The target was a PBS lyase HEAT domain repeat-containing protein from Kribbella, possibly a single domain of it. Its binding site spread across several helices and loops, mixing aromatic and other hydrophobic side chains with charged ones.

Target sequence: MMGRSADRKLVERAKEGRLSTADVDAVAERLRRGAVDESTYDLLYVVSRARATRHQELVASFLDCADDPMLARLALQTLCSFWGLSAQYLDFIKRFVAGVDWDHFEDVRQVALSAAGEYLRENTDCELFRGVHGACVDSSSGSVGQRIALEALARALGKPMAESLDGKRLMELKPELLADGSAWLAANCANDC

Starting design, a 91-residue minibinder: SIEEVFEENGFSEKDQELFSLIYPVLKEELEKVEVKELDIEKVADKVVEASGGKFNLSPKIVEFHISLYWPPLMKLLTGSDGGDKPFEFPV

Backbone model:
Amino acid sequence: MMGRSADRKLVERAKEGRLSTADVDAVAERLRRGAVDESTYDLLYVVSRARATRHQELVASFLDCADDPMLARLALQTLCSFWGLSAQYLDFIKRFVAGVDWDHFEDVRQVALSAAGEYLRENTDCELFRGVHGACVDSSSGSVGQRIALEALARALGKPMAESLDGKRLMELKPELLADGSAWLAANCANDC
Amino acid sequence: SIEEVFEENGFSEKDQELFSLIYPVLKEELEKVEVKELDIEKVADKVVEASGGKFNLSPKIVEFHISLYWPPLMKLLTGSDGGDKPFEFPV
Repeated sequence: MMGRSADRKLVERAKEGRLSTADVDAVAERLRRGAVDESTYDLLYVVSRARATRHQELVASFLDCADDPMLARLALQTLCSFWGLSAQYLDFIKRFVAGVDWDHFEDVRQVALSAAGEYLRENTDCELFRGVHGACVDSSSGSVGQRIALEALARALGKPMAESLDGKRLMELKPELLADGSAWLAANCANDC
Repeated sequence: SIEEVFEENGFSEKDQELFSLIYPVLKEELEKVEVKELDIEKVADKVVEASGGKFNLSPKIVEFHISLYWPPLMKLLTGSDGGDKPFEFPV
């Protein structure tokens, strides 16, 4: 449809920083007034990449979009990873790390794990740390999901290898990371949460 | 073989489910057009239709995952890792 092509042009302009405040506010108004449809992702992406943080509540309204996990994924990524608001959305991060039924392919969970790992580098939260540690255990061995969870755990523990993308190396370190995670929980979270 | 792709790429059971839905649809489309002429939105719509509503699957999820699975998909379908994707998914 011609709307999709025009929306993709808006996406490209947003990535290049070439949209005015008025252009982005018009996109945000389309999001507020429109039903969720095939254009919604691209419009949300425009608001996200234009760093239009004044529309934070609009973006957050997509966190509960069970009918389209890609919208929830983009909303969480925007608020936490791009706009740095993880502390405000910590309850959503915790929920998605634990997993929700409508996120069948774990697309939202993976963004949540990355946000959790970054948050835990500088913050102590026992429930969240347990969630990240648990994701390492409950994921299929060697899977992309397990690697993302292990990377998040490494980041939470302050390991320098957190930037390594070599999955084989990460899997070789898995026993050490899990043991260090258990030790962290014992040292910092002895009381039941 | 598809089983070898699953092992080599560390595919979870969920990845294997989605890959197995995508592969035959994409195979059928590539019997009709070249890779560079592929209409990814059409492929995604057909995959959602083929799923029969079994999963919380949208065309955007499918497009995203075709992008993630591109090298192993092209290895099975064309015999090579393929070149650049004929589409971009904004991430």

At the start, binder K14, L18, F55 and L57 gathered around target F105. Binder helix 4 lay across target M70, and the binder's tail rested on target Y41 and Y45. All structures and effects on binding were computed, not measured. Each variant was made from the best design so far and compared with it.

## Variant 1: D15Q

D15Q, in helix 2, was predicted to give a better binder and was carried forward. D15 had made no steady contact, and Q15 only grazed target F105. Binder I61 and H65 also settled against F105, while K14 moved its hydrogen bond from the backbone of target H104 to its side chain. Binder N56 lost contact with target A66 and P69. Removing a charge near the aromatic ring may have favored packing around it.

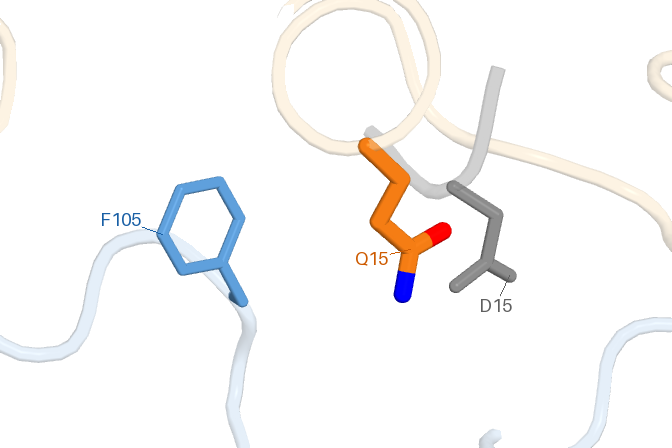
D15Q beside target F105, with the old side chain gray, the new one orange and target residues blue. Only one of the repeated predictions is pictured each time, with dashes for its possible hydrogen bonds; the text goes by what most predictions agree on, which may be fewer bonds.

## Variant 2: F55Q+S58T

The model said F55Q+S58T weakened the interface. Binder loop residue F55 had rested against target H104 and F105, whereas Q55 kept only F105, and binder K14 lost its hydrogen bond to H104. T58, like the serine, just brushed target D68. Losing the aromatic ring seemed the likelier cause, though neither mutation was tested alone.

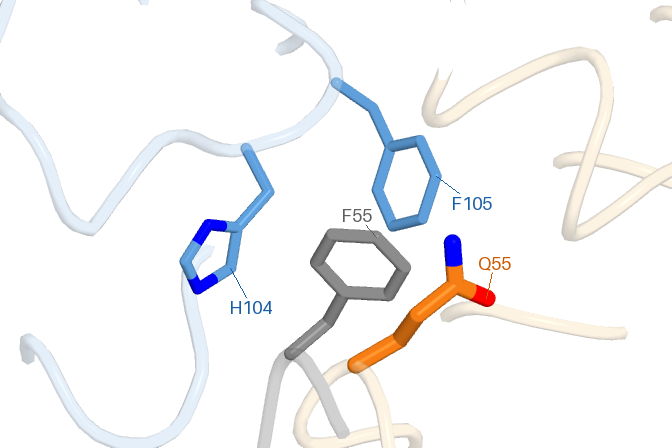
F55Q with target H104 and F105.

## Variant 3: F55Y+K60H

Given F55Y+K60H, the binder was expected to bind worse. Y55 kept target F105 but lost H104, as did the hydrogen bond from binder K14. In helix 4, H60 stayed on target Y41, added M70 and hydrogen-bonded to D68. It removed a like charge near target R8 but gave up lysine's salt bridge to D42. Either mutation could have been responsible.

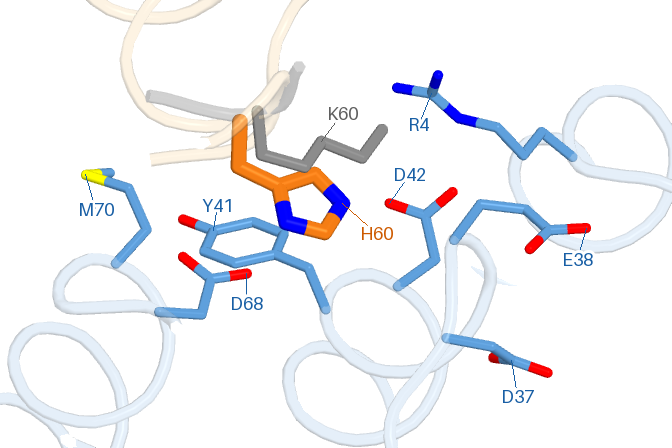
K60H among target Y41, D42, D68 and M70.

## Variant 4: I22M

The helix 2 mutation I22M left predicted binding about as it was and was not kept. Neither side chain made steady contact with the target. Binder H65 gained packing against target D107, without evident benefit.

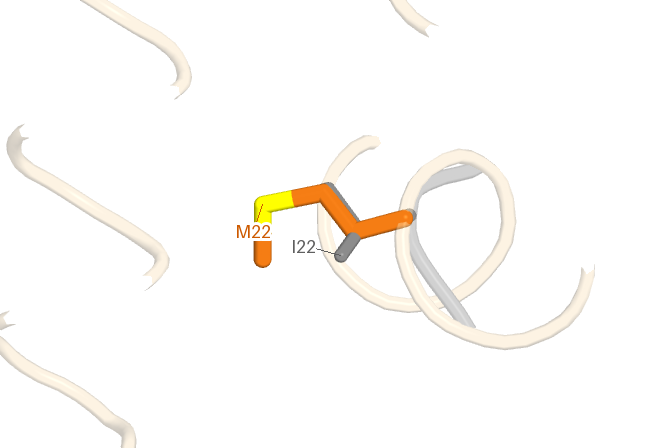
I22M, with no target residue close enough to be drawn.

## Variant 5: E41A+F55E

The E41A+F55E change hurt predicted binding badly. In helix 3, E41 had packed against target R4 and formed a salt bridge with it, while alanine hardly reached it. E55 lost target F105 and only skimmed H104, which engaged binder N56 instead of K14. A charge pair and an aromatic contact went together, so their shares of the loss were unknown.

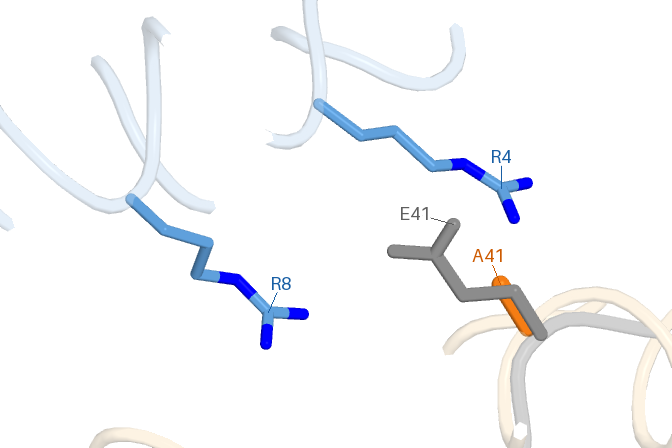
E41A near target R4 and R8.

## Variant 6: V91F

The modelled affinity of V91F came out behind the best design so far. This last binder residue hydrogen-bonded to target Y45 through its backbone both before and after. The larger ring gained no steady packing, but the contacts did not explain the decline.

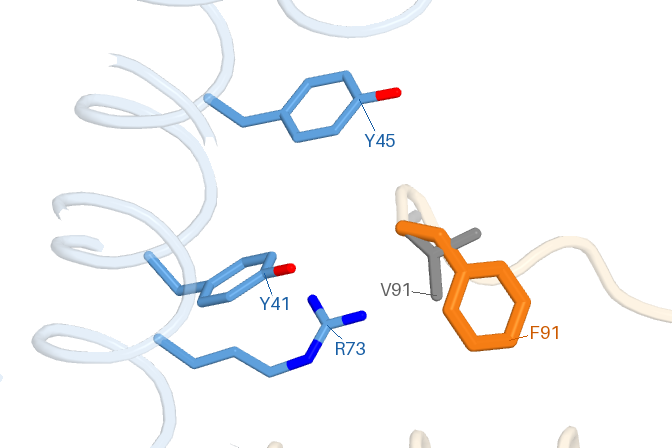
V91F with target Y41, Y45 and R73.

## Variant 7: G10T

G10T, in a loop, was predicted to give a worse binder. Glycine had lightly touched target S140, S141 and S143, and threonine pressed against G142 and S143. Binder K14's hydrogen bond returned to the backbone of target H104, and binder N56 regained its bond to target A66. This loop may have needed glycine's small size or backbone freedom more than added contact.

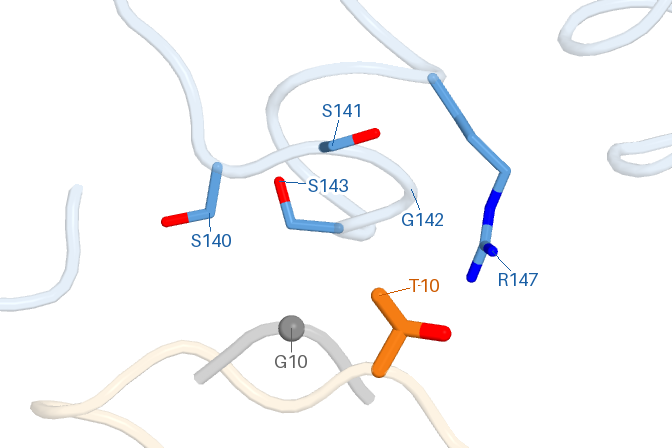
G10T beside target S140, S141, G142 and S143.

## Variant 8: G10V+L18I

According to the model, G10V+L18I weakened the interface. V10 leaned on target G142, and I18 kept leucine's contact with F105. Binder K14 stopped packing against target H104 and F105, turning to the H104 backbone and E106, while binder E17 hydrogen-bonded to H104. The result fit a preference for glycine at position 10, although the altered branching at 18 could also have mattered.

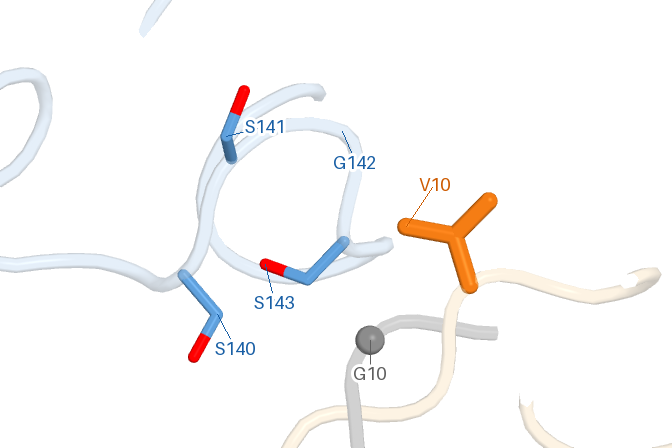
G10V facing the target loop from S140 to S143.

## Variant 9: N56H+I61N

With N56H+I61N, the binder was expected to hold the target less well. Loop residue N56 had grazed target D67, whereas H56 hydrogen-bonded to the A66 backbone and lay against W102. In helix 4, N61 kept target M70 and bonded to D107, but both it and binder H65 lost F105. The new polar contacts may not have repaid the lost hydrophobic packing, though the mutations were not separated.

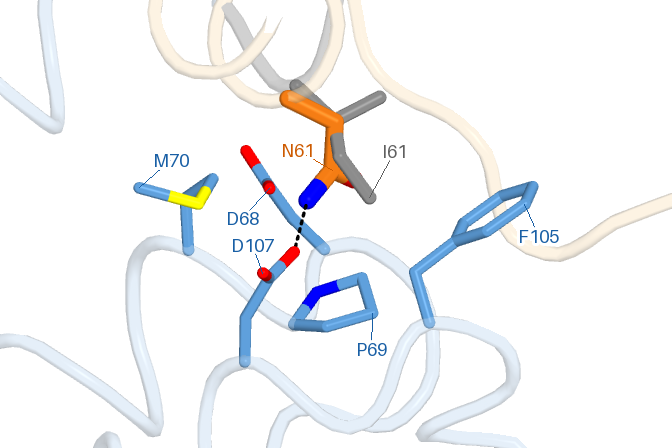
I61N among target M70, F105 and D107.

## Variant 10: I2M+K14L

I2M+K14L, in binder helices 1 and 2, weakened computed binding. Position 2 had no steady target contact in either form. L14 preserved the packing against target H104 and F105, but its side chain could not hydrogen-bond to H104. Position 14 may have preferred a polar tip, or M2 may have affected the binder's own fold.

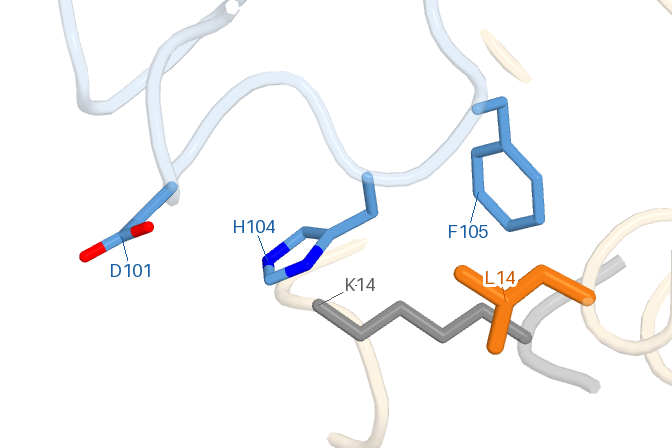
K14L with target D101, H104 and F105.

## Variant 11: L18R

The L18R change severely hurt modelled binding. Arginine still lay against target F105 from helix 2 and added a salt bridge to D107. However, binder I61 lost target F105, F64 lost target D107, and K14 lost its hydrogen bond to target H104. A long, charged side chain probably disrupted this hydrophobic cluster, and new contacts from binder G10 and N56 did not compensate.

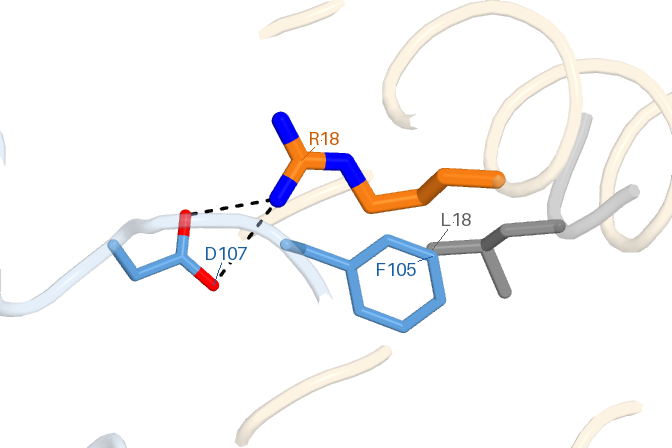
L18R beside target F105 and D107.

## Variant 12: K14L+F64Y

In predicted affinity, K14L+F64Y trailed the best design so far. L14 again kept its packing but lost the hydrogen bond to target H104. In helix 4, Y64 retained phenylalanine's contacts with target M70, R73 and D107 and added a hydrogen bond to R73. Since K14L had also appeared in an earlier weaker variant, the tyrosine's own effect remained uncertain.

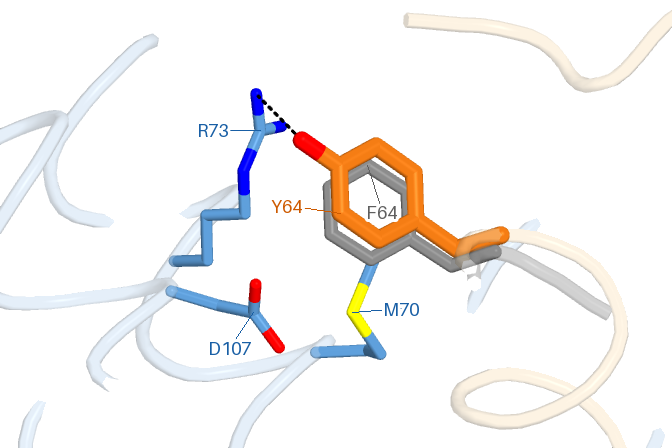
F64Y with target M70, R73 and D107.

## Variant 13: Q15Y+P90K

Q15Y+P90K was predicted to give a far worse binder. Y15 packed against target F105 and hydrogen-bonded to its backbone and to Q110, but binder K14 lost target H104 and binder I61 lost F105. In the tail, K90 gave up proline's packing against target Y41 and formed a salt bridge with E12, close to the like charge of target K15. Crowding around F105 and a poorer tail fit were both plausible causes.

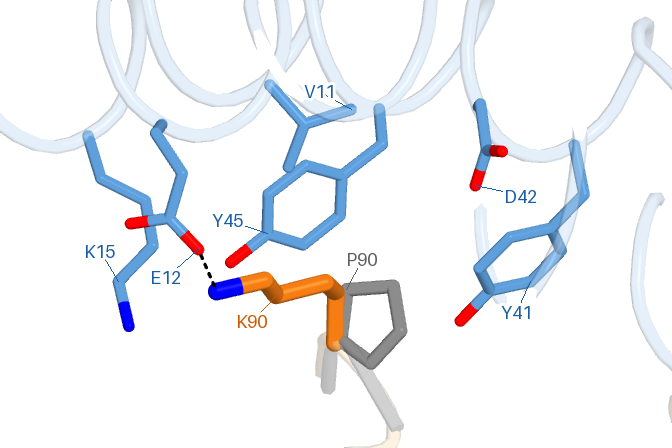
P90K among target V11, E12, K15, Y41 and Y45.

## Variant 14: Q16K+P90D

The model indicated that Q16K+P90D weakened the interface. Position 16, in helix 2, made no steady contact either way. D90 formed salt bridges with target R8 and K15 and stayed against Y45, but it sat near negatively charged E12 and lost packing with V11 and Y41. Charge pairing seemed a poor substitute for proline's fit, although K16 could have contributed.

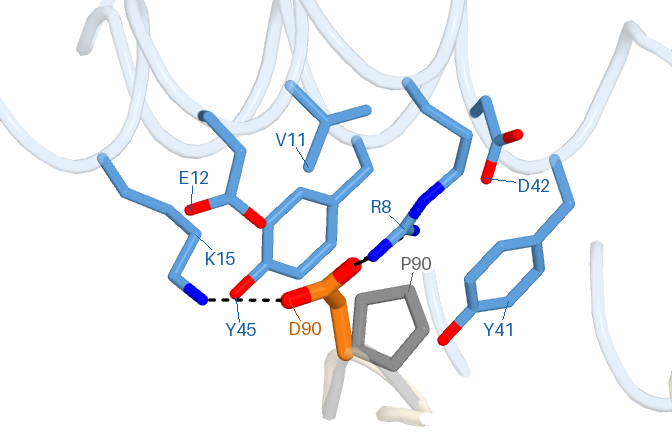
P90D among target R8, V11, E12, K15, Y41 and Y45.

## Variant 15: P90V

Given P90V alone, the binder was expected to bind worse. Valine kept the packing against target V11 and Y45 and the backbone hydrogen bond to Y41, but no longer packed against Y41. Hydrophobicity was apparently not enough, and proline's ring shape or backbone rigidity probably mattered.

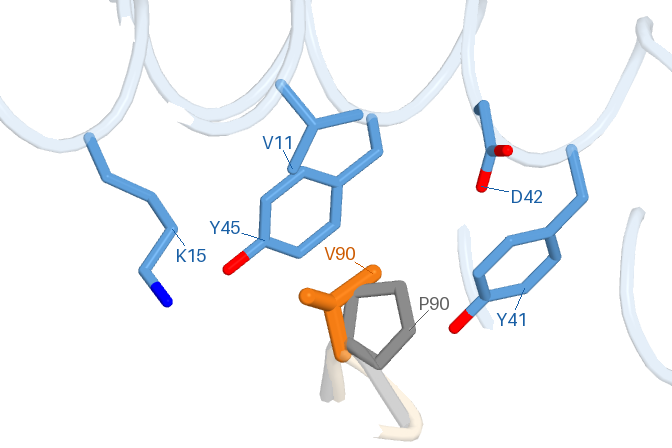
P90V with target V11, Y41 and Y45.

## Variant 16: K14E+I61L

K14E+I61L, in binder helices 2 and 4, strengthened predicted binding, and both mutations were carried forward. E14 stayed against target F105 but let go of H104. L61 kept target M70 and F105 and also reached P69. Binder S58 gained a hydrogen bond to target D68, H65 packed against target D107, and K60 no longer sat near target R8.

Leucine may have seated helix 4 better, but neither mutation could be credited alone. The hydrogen bond from binder position 14 to target H104, lost in many weaker variants, was dispensable here.

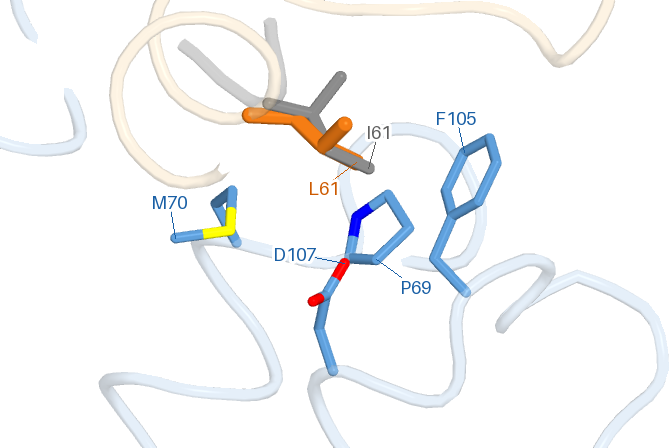
I61L among target P69, M70, F105 and D107.

## Variant 17: L61M+F89Y

The L61M+F89Y change sharply reduced predicted binding. M61 touched the same target residues as leucine, while Y89 in the tail kept target Y41 but lost M70. Binder S58 lost its bond to target D68, and binder K60 and H65 lost packing against target Y41 and D107, respectively. K60 again approached target R8, which gained a salt bridge with binder E63. The flexible methionine, the added hydroxyl or both may have unsettled helix 4.

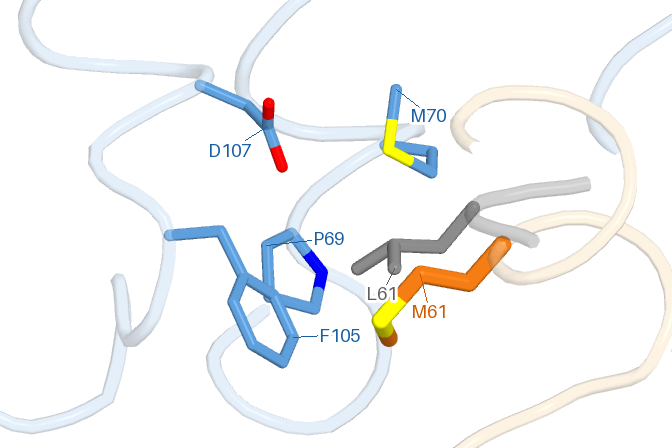
L61M among target P69, M70, F105 and D107.

## The final design

The best design overall was variant 16, carrying K14E+D15Q+I61L. Its predicted binding was far better than that of the starting design, and its interface was modelled with confidence.

Final sequence: SIEEVFEENGFSEEQQELFSLIYPVLKEELEKVEVKELDIEKVADKVVEASGGKFNLSPKLVEFHISLYWPPLMKLLTGSDGGDKPFEFPV

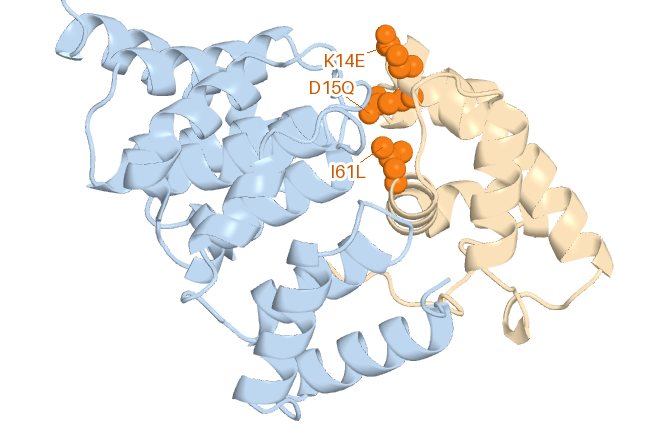
The final complex, with the target pale blue, the binder pale orange and the side chains of K14E, D15Q and I61L as orange spheres.

## What the target wanted from a binder

The predictions favored a largely hydrophobic cluster around target F105, formed by binder L18, F55, L57, L61 and H65, with E14 and neutral Q15 alongside. Phenylalanine at 55 also covered target H104. Helix 4 did best with a branched aliphatic residue at 61, where leucine spanned target P69, M70 and F105, next to aromatic F64 on target M70, R73 and D107.

In the tail, the favored arrangement had F89 on target Y41 and M70, proline at 90 against target V11, Y41 and Y45, and valine at 91 hydrogen-bonding through its backbone. Polar contacts completed the final interface, including hydrogen bonds from binder S58 and H65 to target D68 and D107, and salt bridges from binder D45, K60 and E88 to target R4, D42 and K15, respectively.

Single mutations argued against threonine in place of binder G10, arginine at 18, valine at 90 and phenylalanine at 91. Paired mutations suggested, less firmly, keeping F55 and F89 and avoiding a polar residue at 61 or a charge at 90. Overall, the predictions favored preserving close packing over gaining hydrogen bonds or salt bridges at its expense.